The target, a guanylate cyclase domain-containing protein from a Gammaproteobacteria bacterium (possibly one domain of it): MQSGSAVTLPERLTQRSATLVTIDVTRCRHLLSQIDDGAERVLFLDDFYTLVTLHIEAGGGEVLKHMGDSVFALFDEDDCLEAITALSEMRAAFPAICRKRGLTPTDLRASVHIGEVIVGGFGPNGYRDALGTAAGVVFAMEGPGITVSEQVYRKLPSGARSPWQKRGGKISYHMT

The starting design, a 64-residue minibinder: MKELENALDRLFDAFEKKGISKEEAQERLKHFENAYNYLKEKGATESQLQIVLDAIESVINLYN

Structure prediction before any mutation:
Amino acid sequence: MQSGSAVTLPERLTQRSATLVTIDVTRCRHLLSQIDDGAERVLFLDDFYTLVTLHIEAGGGEVLKHMGDSVFALFDEDDCLEAITALSEMRAAFPAICRKRGLTPTDLRASVHIGEVIVGGFGPNGYRDALGTAAGVVFAMEGPGITVSEQVYRKLPSGARSPWQKRGGKISYHMT
Amino acid sequence: MKELENALDRLFDAFEKKGISKEEAQERLKHFENAYNYLKEKGATESQLQIVLDAIESVINLYN
């Protein structure tokens, strides 16, 4: 049930609709098993975060946080196509950062959903995050390549919908 | 920086080959350049800056 808010949010928090993105390294345990040294595994993850940040911010989005082999980011609610383009470009660039360290590449997978979140600084240290049911949805989405929710798909221009396929009656659309 | 400028010139050519308008291509180049400079100002290492240059190259290849 979504009511007109009876709760006043502190100024550090803003309720808004946003395009929410997760990016994950596929088979990350397998990929990192190619590196014997634990510190070098961490430095690879840092390379991954650098690549993701480059493409997200170049596309007009914001990286919110790193979560091990995953990144959580957001774009404005009207920027679904920009988000998808950034994801396609970063996926194309990911093998190079693997090969630079002598690794046989895996891939990135990404999920995209649009919905309402509360965004801002949380907890006593003001760590940036986006929380809400829509965040739960994007974190729960599965699938290879770039996966978008029906809400995202329906916001795409009609000319941009042809590469997307609905899978077996699922409520998500996938592009490899 | 000559490496960044060279990469951006080649990225521009790739965007035009893909059929992106000159204006949109210039805007896209500006976003990549700004991201590079932002990371440099925030203390990115030479290795991290090289990741940026390599990413631009990968996008060039994606559109060829």

The site is a largely helical surface of the target, where a nonpolar patch of Leu51, Leu54, Ala58, Ala92, Ala93 and Ile97 lies among charged residues, including Asp46, Asp47, Glu57, Glu89 and Lys100. Helix 3 of the binder rests on it through Ile51, Val52, Ser58, Val59 and Leu62, with hydrogen bonds from Gln48 to target Asp46 and from Tyr63 to target Glu89. From helix 2, Arg28 forms a salt bridge with target Glu89, and His31 lies against target Ala58. Every structure and binding effect described here is a computational prediction, not a measurement.

Each round modifies the incumbent, the best design so far, and its substitutions are kept only if the variant improves on it.

Round 1 makes H31Y in helix 2, and the predicted hold of the binder on the target is essentially unchanged. Tyrosine preserves the histidine's contact with target Ala58 and adds packing and a hydrogen bond to target Glu57. The new bond may merely repay the cost of displacing water from its partners. His31 stays.

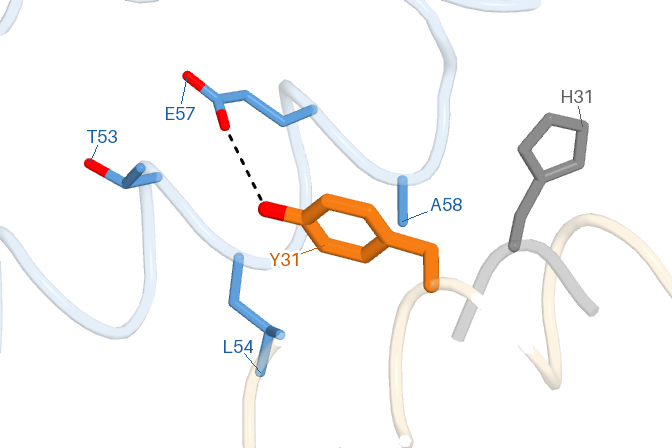
H31Y beside target Leu54, Glu57 and Ala58, with the old side chain gray, the new one orange and target residues blue. In every panel, a dashed line is a polar contact in that particular model; the text follows the consensus of the predictions, so the two can differ.

Round 2 tests R28H+I51W+Y63N, by the model's reckoning a far weaker binder than the incumbent. The variant has no reliable placement, so only the old contacts can guide an explanation. Histidine and asparagine may be too short to engage target Glu89 as Arg28 and Tyr63 do, and tryptophan may crowd the space Ile51 fills among target Asp47, Leu51 and Ile97.

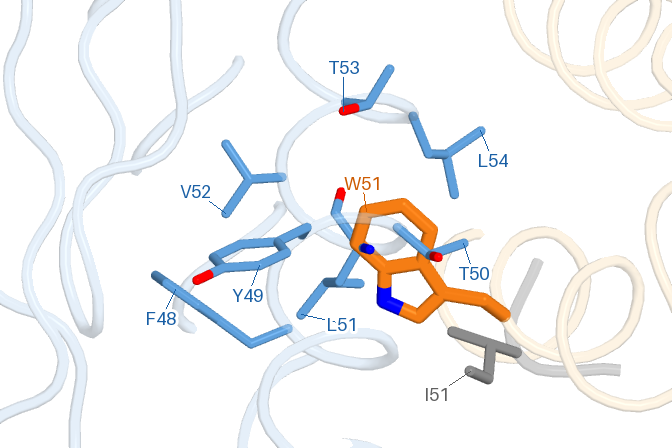
I51W laid onto the incumbent's pose, with target residues Phe48 through Leu54.

Round 3 brings A35E+I51L, and in silico the affinity declines. In helix 2, Ala35 only grazes target Leu54, whereas glutamate presses against Leu54 and Glu57, bringing two negative charges together. Leucine keeps the packing partners of Ile51, but the hydrogen bond from binder Gln48 to target Asp46 disappears. Either repulsion or the altered side-chain shape could be responsible.

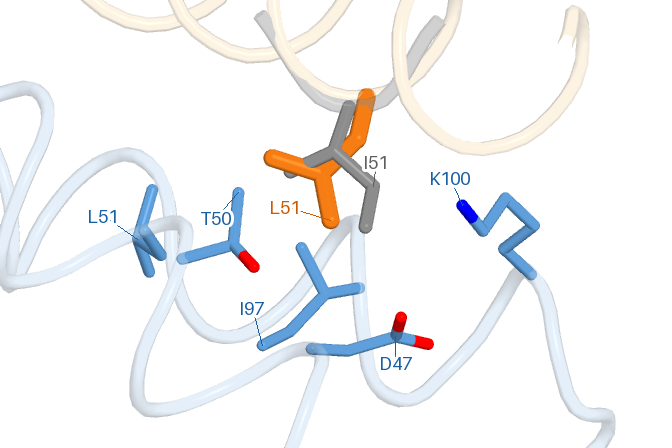
I51L among target Asp47, Thr50, Leu51 and Ile97.

In round 4, V52K+L62F is expected to leave the design much less able to bind. Both positions lie in helix 3, where Val52 meets target Leu54 and Leu62 meets target Glu89 and Ala92. The variant's pose is too uncertain to read. Burying a lysine against leucine would be costly, however, and a rigid phenyl ring may not fit where Leu62 does.

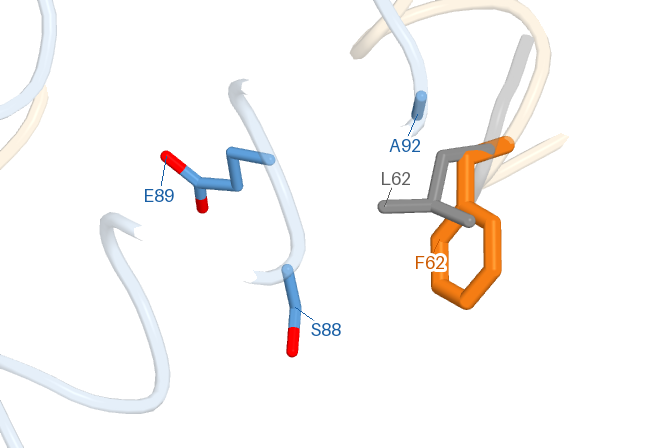
L62F superimposed on the incumbent's pose, near target Ser88, Glu89 and Ala92.

With Q48S in round 5, the modelled hold loosens. Glutamine reaches from early in helix 3 to hydrogen-bond with target Asp46, while serine finds no lasting partner and the binder shifts position. Both residues are polar, which suggests that length matters here. The starting design remains the incumbent.

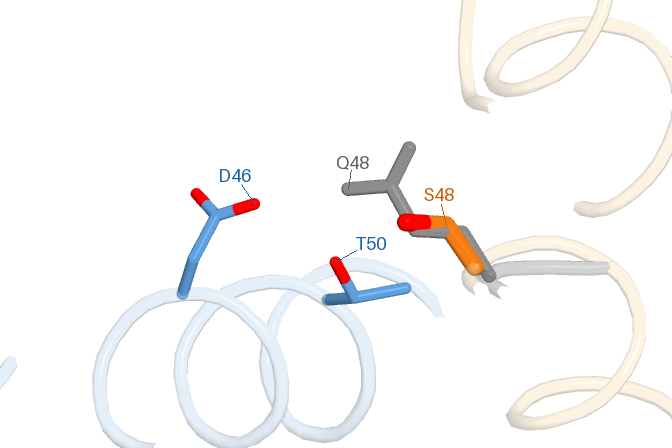
Q48S opposite target Asp46 and Thr50.

Round 6 tests Q48K, computed to be a far stronger binder than the incumbent. The hydrogen bond to target Asp46 gives way to salt bridges with both Asp46 and Asp47, along with packing against Thr50. Lysine appears to combine the necessary reach with a charge that complements two adjacent carboxylates. This variant becomes the incumbent.

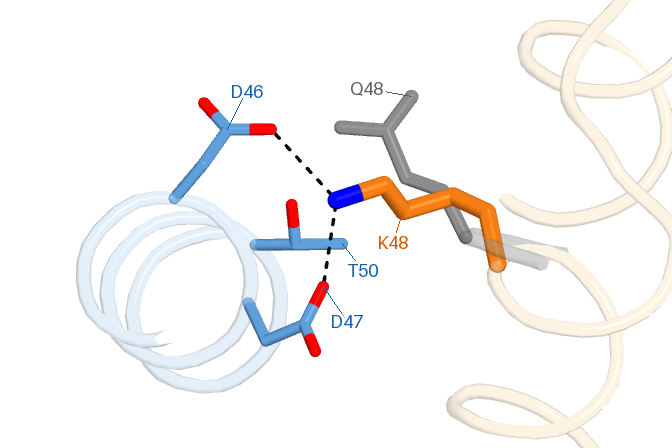
Q48K with target Asp46, Asp47 and Thr50.

Round 7 makes E24T in helix 2, and the predicted affinity improves. Neither glutamate nor threonine touches the target consistently, so the contacts do not explain the gain. Removing a negative charge may ease long-range repulsion from an acidic surface, though that is conjecture. Thr24 is carried forward.

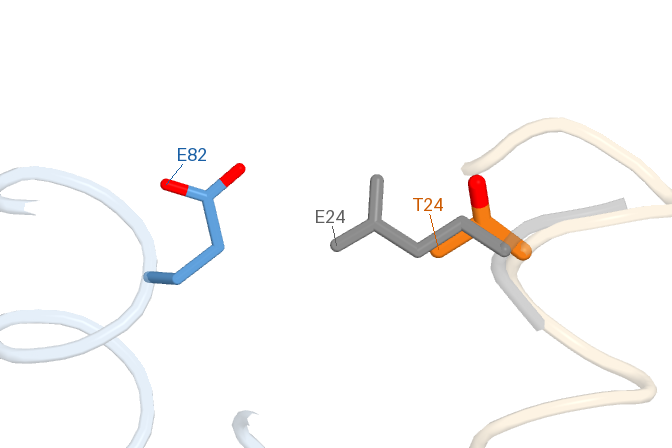
E24T shown with target Glu82.

In round 8, Y63H is predicted to leave the design far less able to bind. At the end of helix 3, tyrosine both lies against target Glu89 and hydrogen-bonds to it, while histidine scarcely reaches it. The smaller ring probably cannot span the distance covered by the phenol and its hydroxyl. Tyr63 stays.

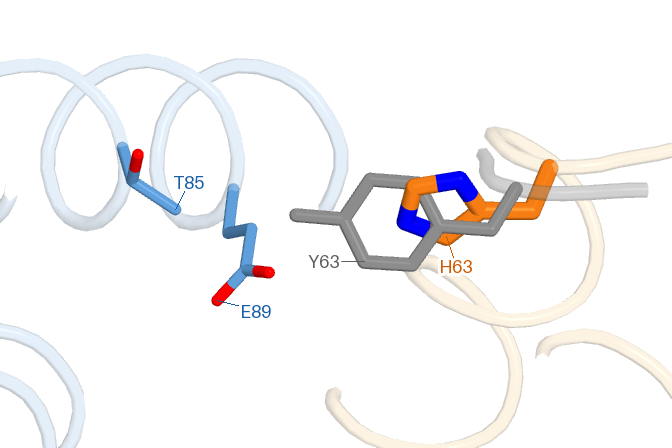
Y63H near target Thr85 and Glu89.

With S47R+V59I in round 9, both in helix 3, the computed hold loosens. Ser47 hydrogen-bonds to target Lys100, whereas arginine lies against target Arg101, positive charge beside positive charge. Isoleucine retains the valine's contact with target Glu89 and adds His55. Binder Ile51 also gains target Thr50, and binder Asp54 pairs with Lys100. Repulsion may outweigh these additions, but the two substitutions are not tested apart.

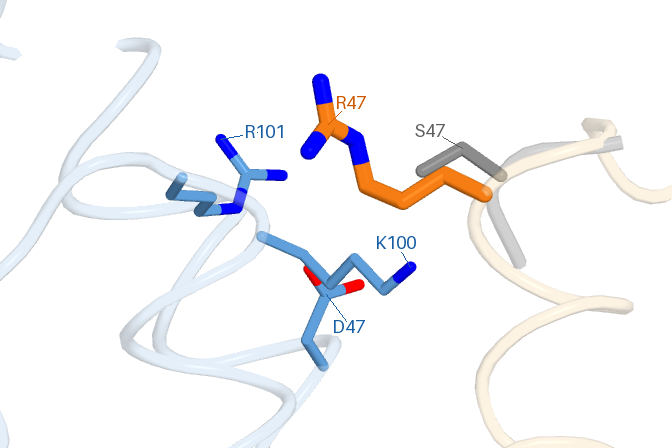
S47R with target Asp47, Lys100 and Arg101.

Round 10 tests F15Y+S47D+A55S, by the model's reckoning a stronger binder than the incumbent. In helix 1, Phe15 only brushes target Glu89, while tyrosine packs against it and forms a hydrogen bond. In helix 3, Ala55 lightly touches target Leu51, Leu54, His55 and Ala93, while serine settles against His55 and hydrogen-bonds to it. The binder's new Asp47 gives up the serine's bond to target Lys100, and binder Ile51 picks up target Thr50. Two added hydroxyls thus find partners with little extra bulk, a plausible source of the gain, although no substitution can be credited alone. All three are kept.

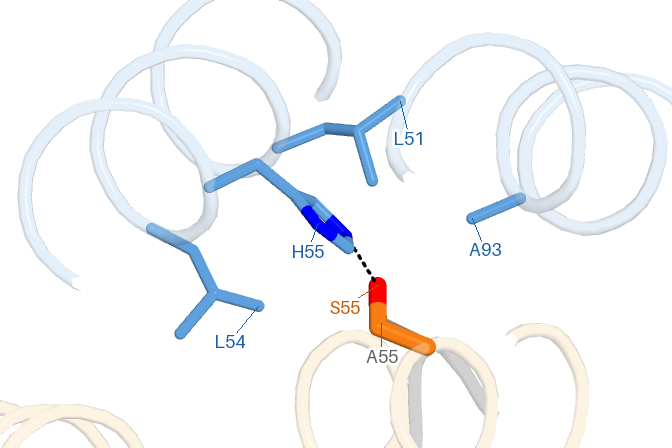
A55S among target Leu51, Leu54, His55 and Ala93.

Round 11 brings K48Y+I51N, and in silico the affinity declines steeply. No dependable pose emerges. Tyrosine cannot reproduce the salt bridges from Lys48 to target Asp46 and Asp47, and asparagine puts a polar amide where Ile51 covers target Leu51 and Ile97. Charge pairing and nonpolar packing probably both suffer.

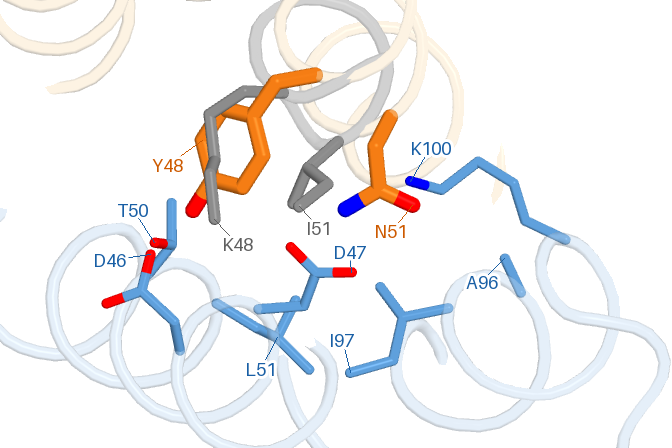
K48Y+I51N laid onto the incumbent's pose, with target Asp46, Asp47, Thr50, Leu51 and Ile97.

In round 12, H31R+Q50D is expected to leave the design better able to bind. His31 by now lies against target Glu57 and Ala58 and hydrogen-bonds to the backbone of Glu57. Arginine keeps that packing and bonds to the backbone of Ala58 instead. In helix 3, Gln50 has no regular partner, but aspartate contacts target Lys100 and forms a salt bridge with it, as binder Asp54 now does too. Each new charge seems suited to its surroundings, and the pair joins the incumbent.

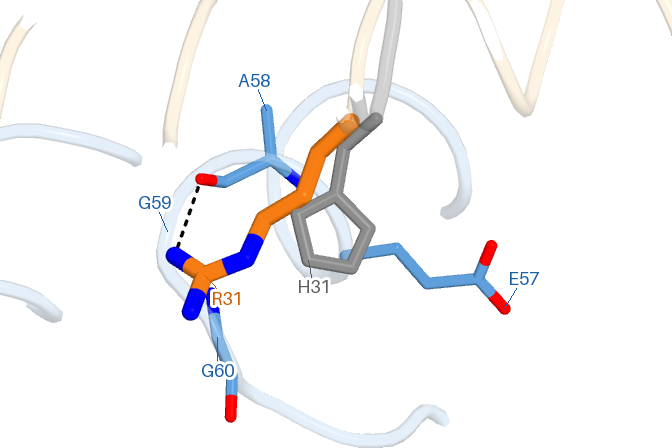
H31R alongside target Glu57, Ala58, Gly59 and Gly60.

With F32Y in round 13, the predicted hold is about the same. Either ring extends from helix 2 onto target Leu54, His55 and Ala58, and tyrosine adds a hydrogen bond to His55. The shared aromatic packing seems to be what counts, perhaps because His55 already has a partner in binder Ser55. Phe32 stays.

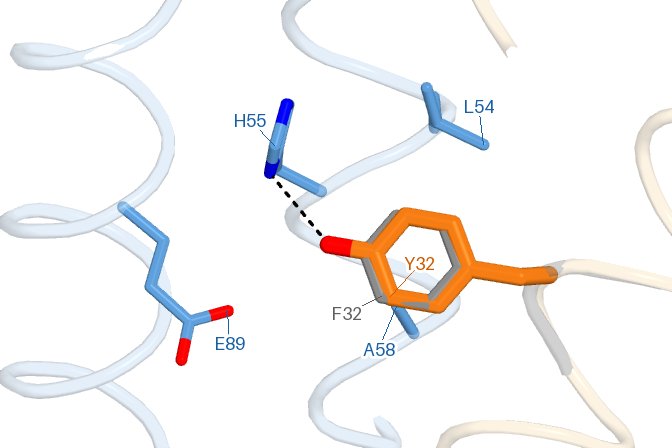
F32Y against target Leu54, His55 and Ala58.

Round 14 tests R28F+L39I+D54E, modelled as a far weaker binder than the incumbent. Arg28 touches target Thr85 and pairs with Glu89, whereas phenylalanine lies against Gly59 and Glu82 with no charge to offer. Glutamate at binder position 54 loses the aspartate's salt bridge to target Lys100 and only skims Ala96. Position 39 in helix 2 grazes target Thr50 either way, and binder Arg31 loses its backbone hydrogen bond. The two broken salt bridges are a likely cause.

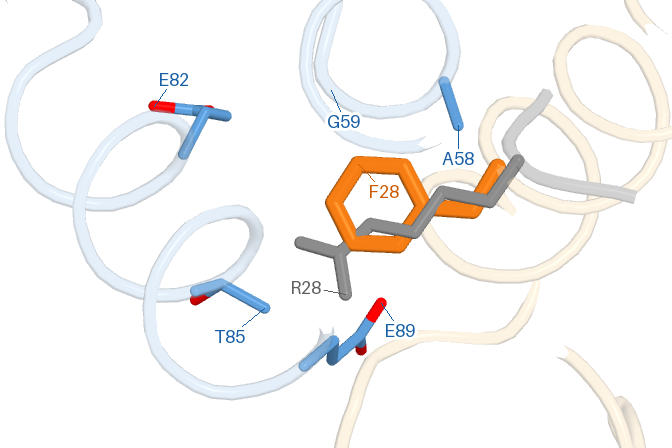
R28F with target Gly59, Glu82, Thr85 and Glu89.

Round 15 brings R31M+D50F+Y63L, and the computed affinity falls sharply. Methionine retains only the contact with target Ala58, phenylalanine trades a salt bridge for packing on target Ala96, Ile97 and Lys100, and leucine loses touch with target Glu89. Binder Tyr15 also loses its bond to Glu89, and Phe32 leaves target His55 and Ala58. New salt bridges from binder Asp47 to target Lys100 and Arg101 evidently do not compensate. Round 8 suggests that removing Tyr63 contributes to the loss.

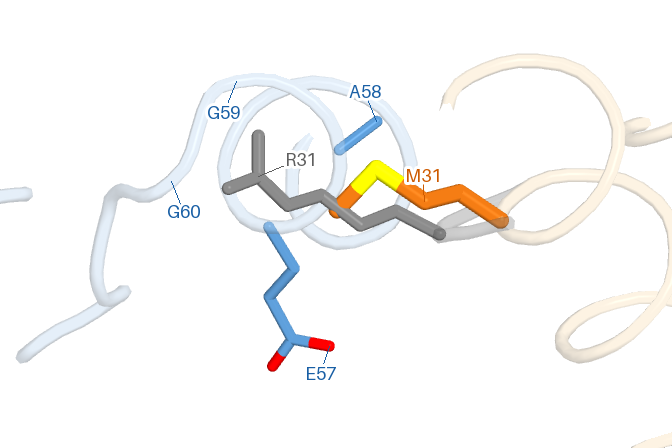
R31M alongside target Glu57, Ala58, Gly59 and Gly60.

In round 16, D47Q is predicted to leave the design about as able to bind as before. The binder's aspartate makes only glancing contact with target Lys100, and glutamine is similarly tentative with target Asp47, Lys100 and Arg101. Neither seems to contribute much from this peripheral position, and the aspartate stays.

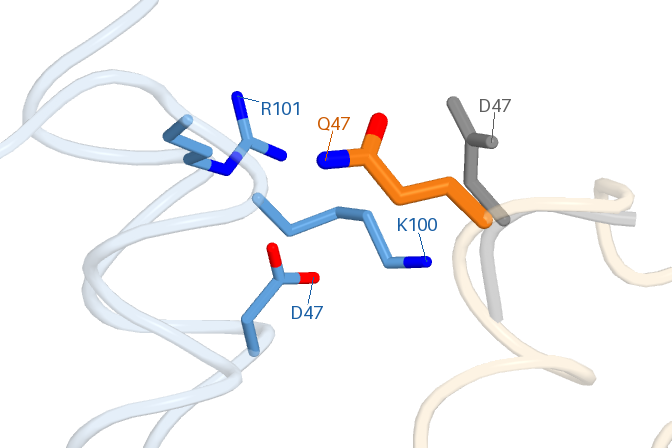
Binder D47Q near target Asp47, Lys100 and Arg101.

With L39F+K48E+Y63I in round 17, the modelled hold loosens greatly. The variant cannot be positioned with confidence. In the old pose, glutamate would face target Asp46 and Asp47 with the same charge as theirs, and isoleucine could not supply the tyrosine's hydrogen bond to target Glu89. The effect of enlarging Leu39, which hardly meets target Thr50, is unclear.

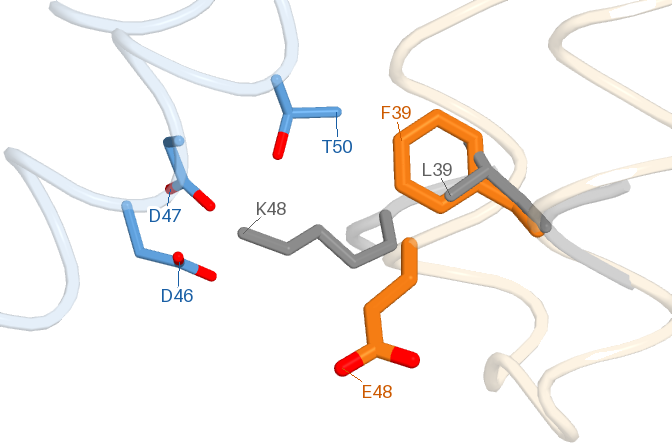
L39F+K48E superimposed on the incumbent's pose, with target Asp46, Asp47 and Thr50.

Round 18 tests F32K+L62P, by the model's reckoning a far weaker binder than the incumbent. Lysine abandons the ring's place on target Leu54, His55 and Ala58 to pair with Glu89, while binder Arg28 loses its own salt bridge there. Binder Arg31 moves its hydrogen bond from the backbone of target Ala58 to that of Gly59. Proline keeps only a trace of the leucine's packing, at target Ala92, and may distort the end of helix 3. The variant appears to sacrifice packing merely to exchange one salt bridge for another.

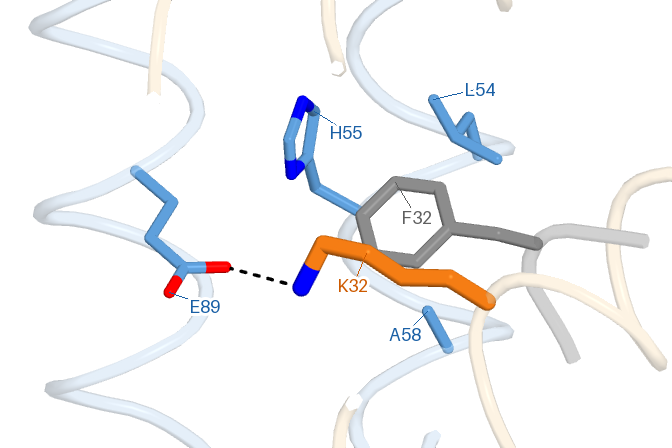
F32K with target Leu54, His55, Ala58 and Glu89.

The best design overall is the incumbent from round 12, which carries F15Y+E24T+H31R+S47D+Q48K+Q50D+A55S. It is predicted to bind far better than the starting design, and its interface is modelled with confidence.

Its sequence: MKELENALDRLFDAYEKKGISKETAQERLKRFENAYNYLKEKGATEDKLDIVLDSIESVINLYN

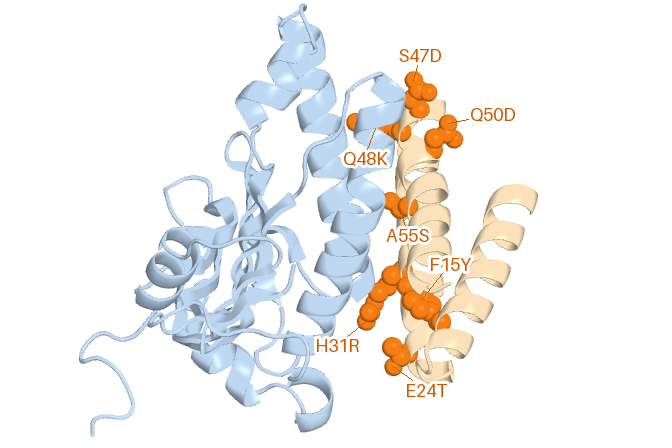
The final complex, with the target pale blue, the binder pale orange and side chains that differ from the start as orange spheres.

The predictions favor a binder that covers this target's nonpolar patch and matches the charges around it. The clearest preference is for a long, positive side chain, lysine, at position 48, facing target Asp46 and Asp47. Target Glu89 is best served by Tyr63, accompanied by Arg28 and Tyr15. Between these anchors, the favored design keeps an aromatic ring at 32 and aliphatic residues at 51, 52 and 62. It also offers aspartates at 50 and 54 to target Lys100, a small hydroxyl at 55 to target His55, and arginine at 31 to the backbone of target Ala58, although the evidence for most of these choices comes from combined substitutions. Away from direct contact, threonine is preferred to glutamate at 24.

The predictions disfavor shortening the side chains at 48 and 63. Less directly, they argue against placing like charges together, as with an acid at 35 or 48 or arginine at 47, and against putting charged, polar, oversized or helix-breaking residues in the nonpolar packing positions. An added hydrogen bond is not sufficient in itself, since tyrosines at 31 and 32 each make one without improving predicted binding.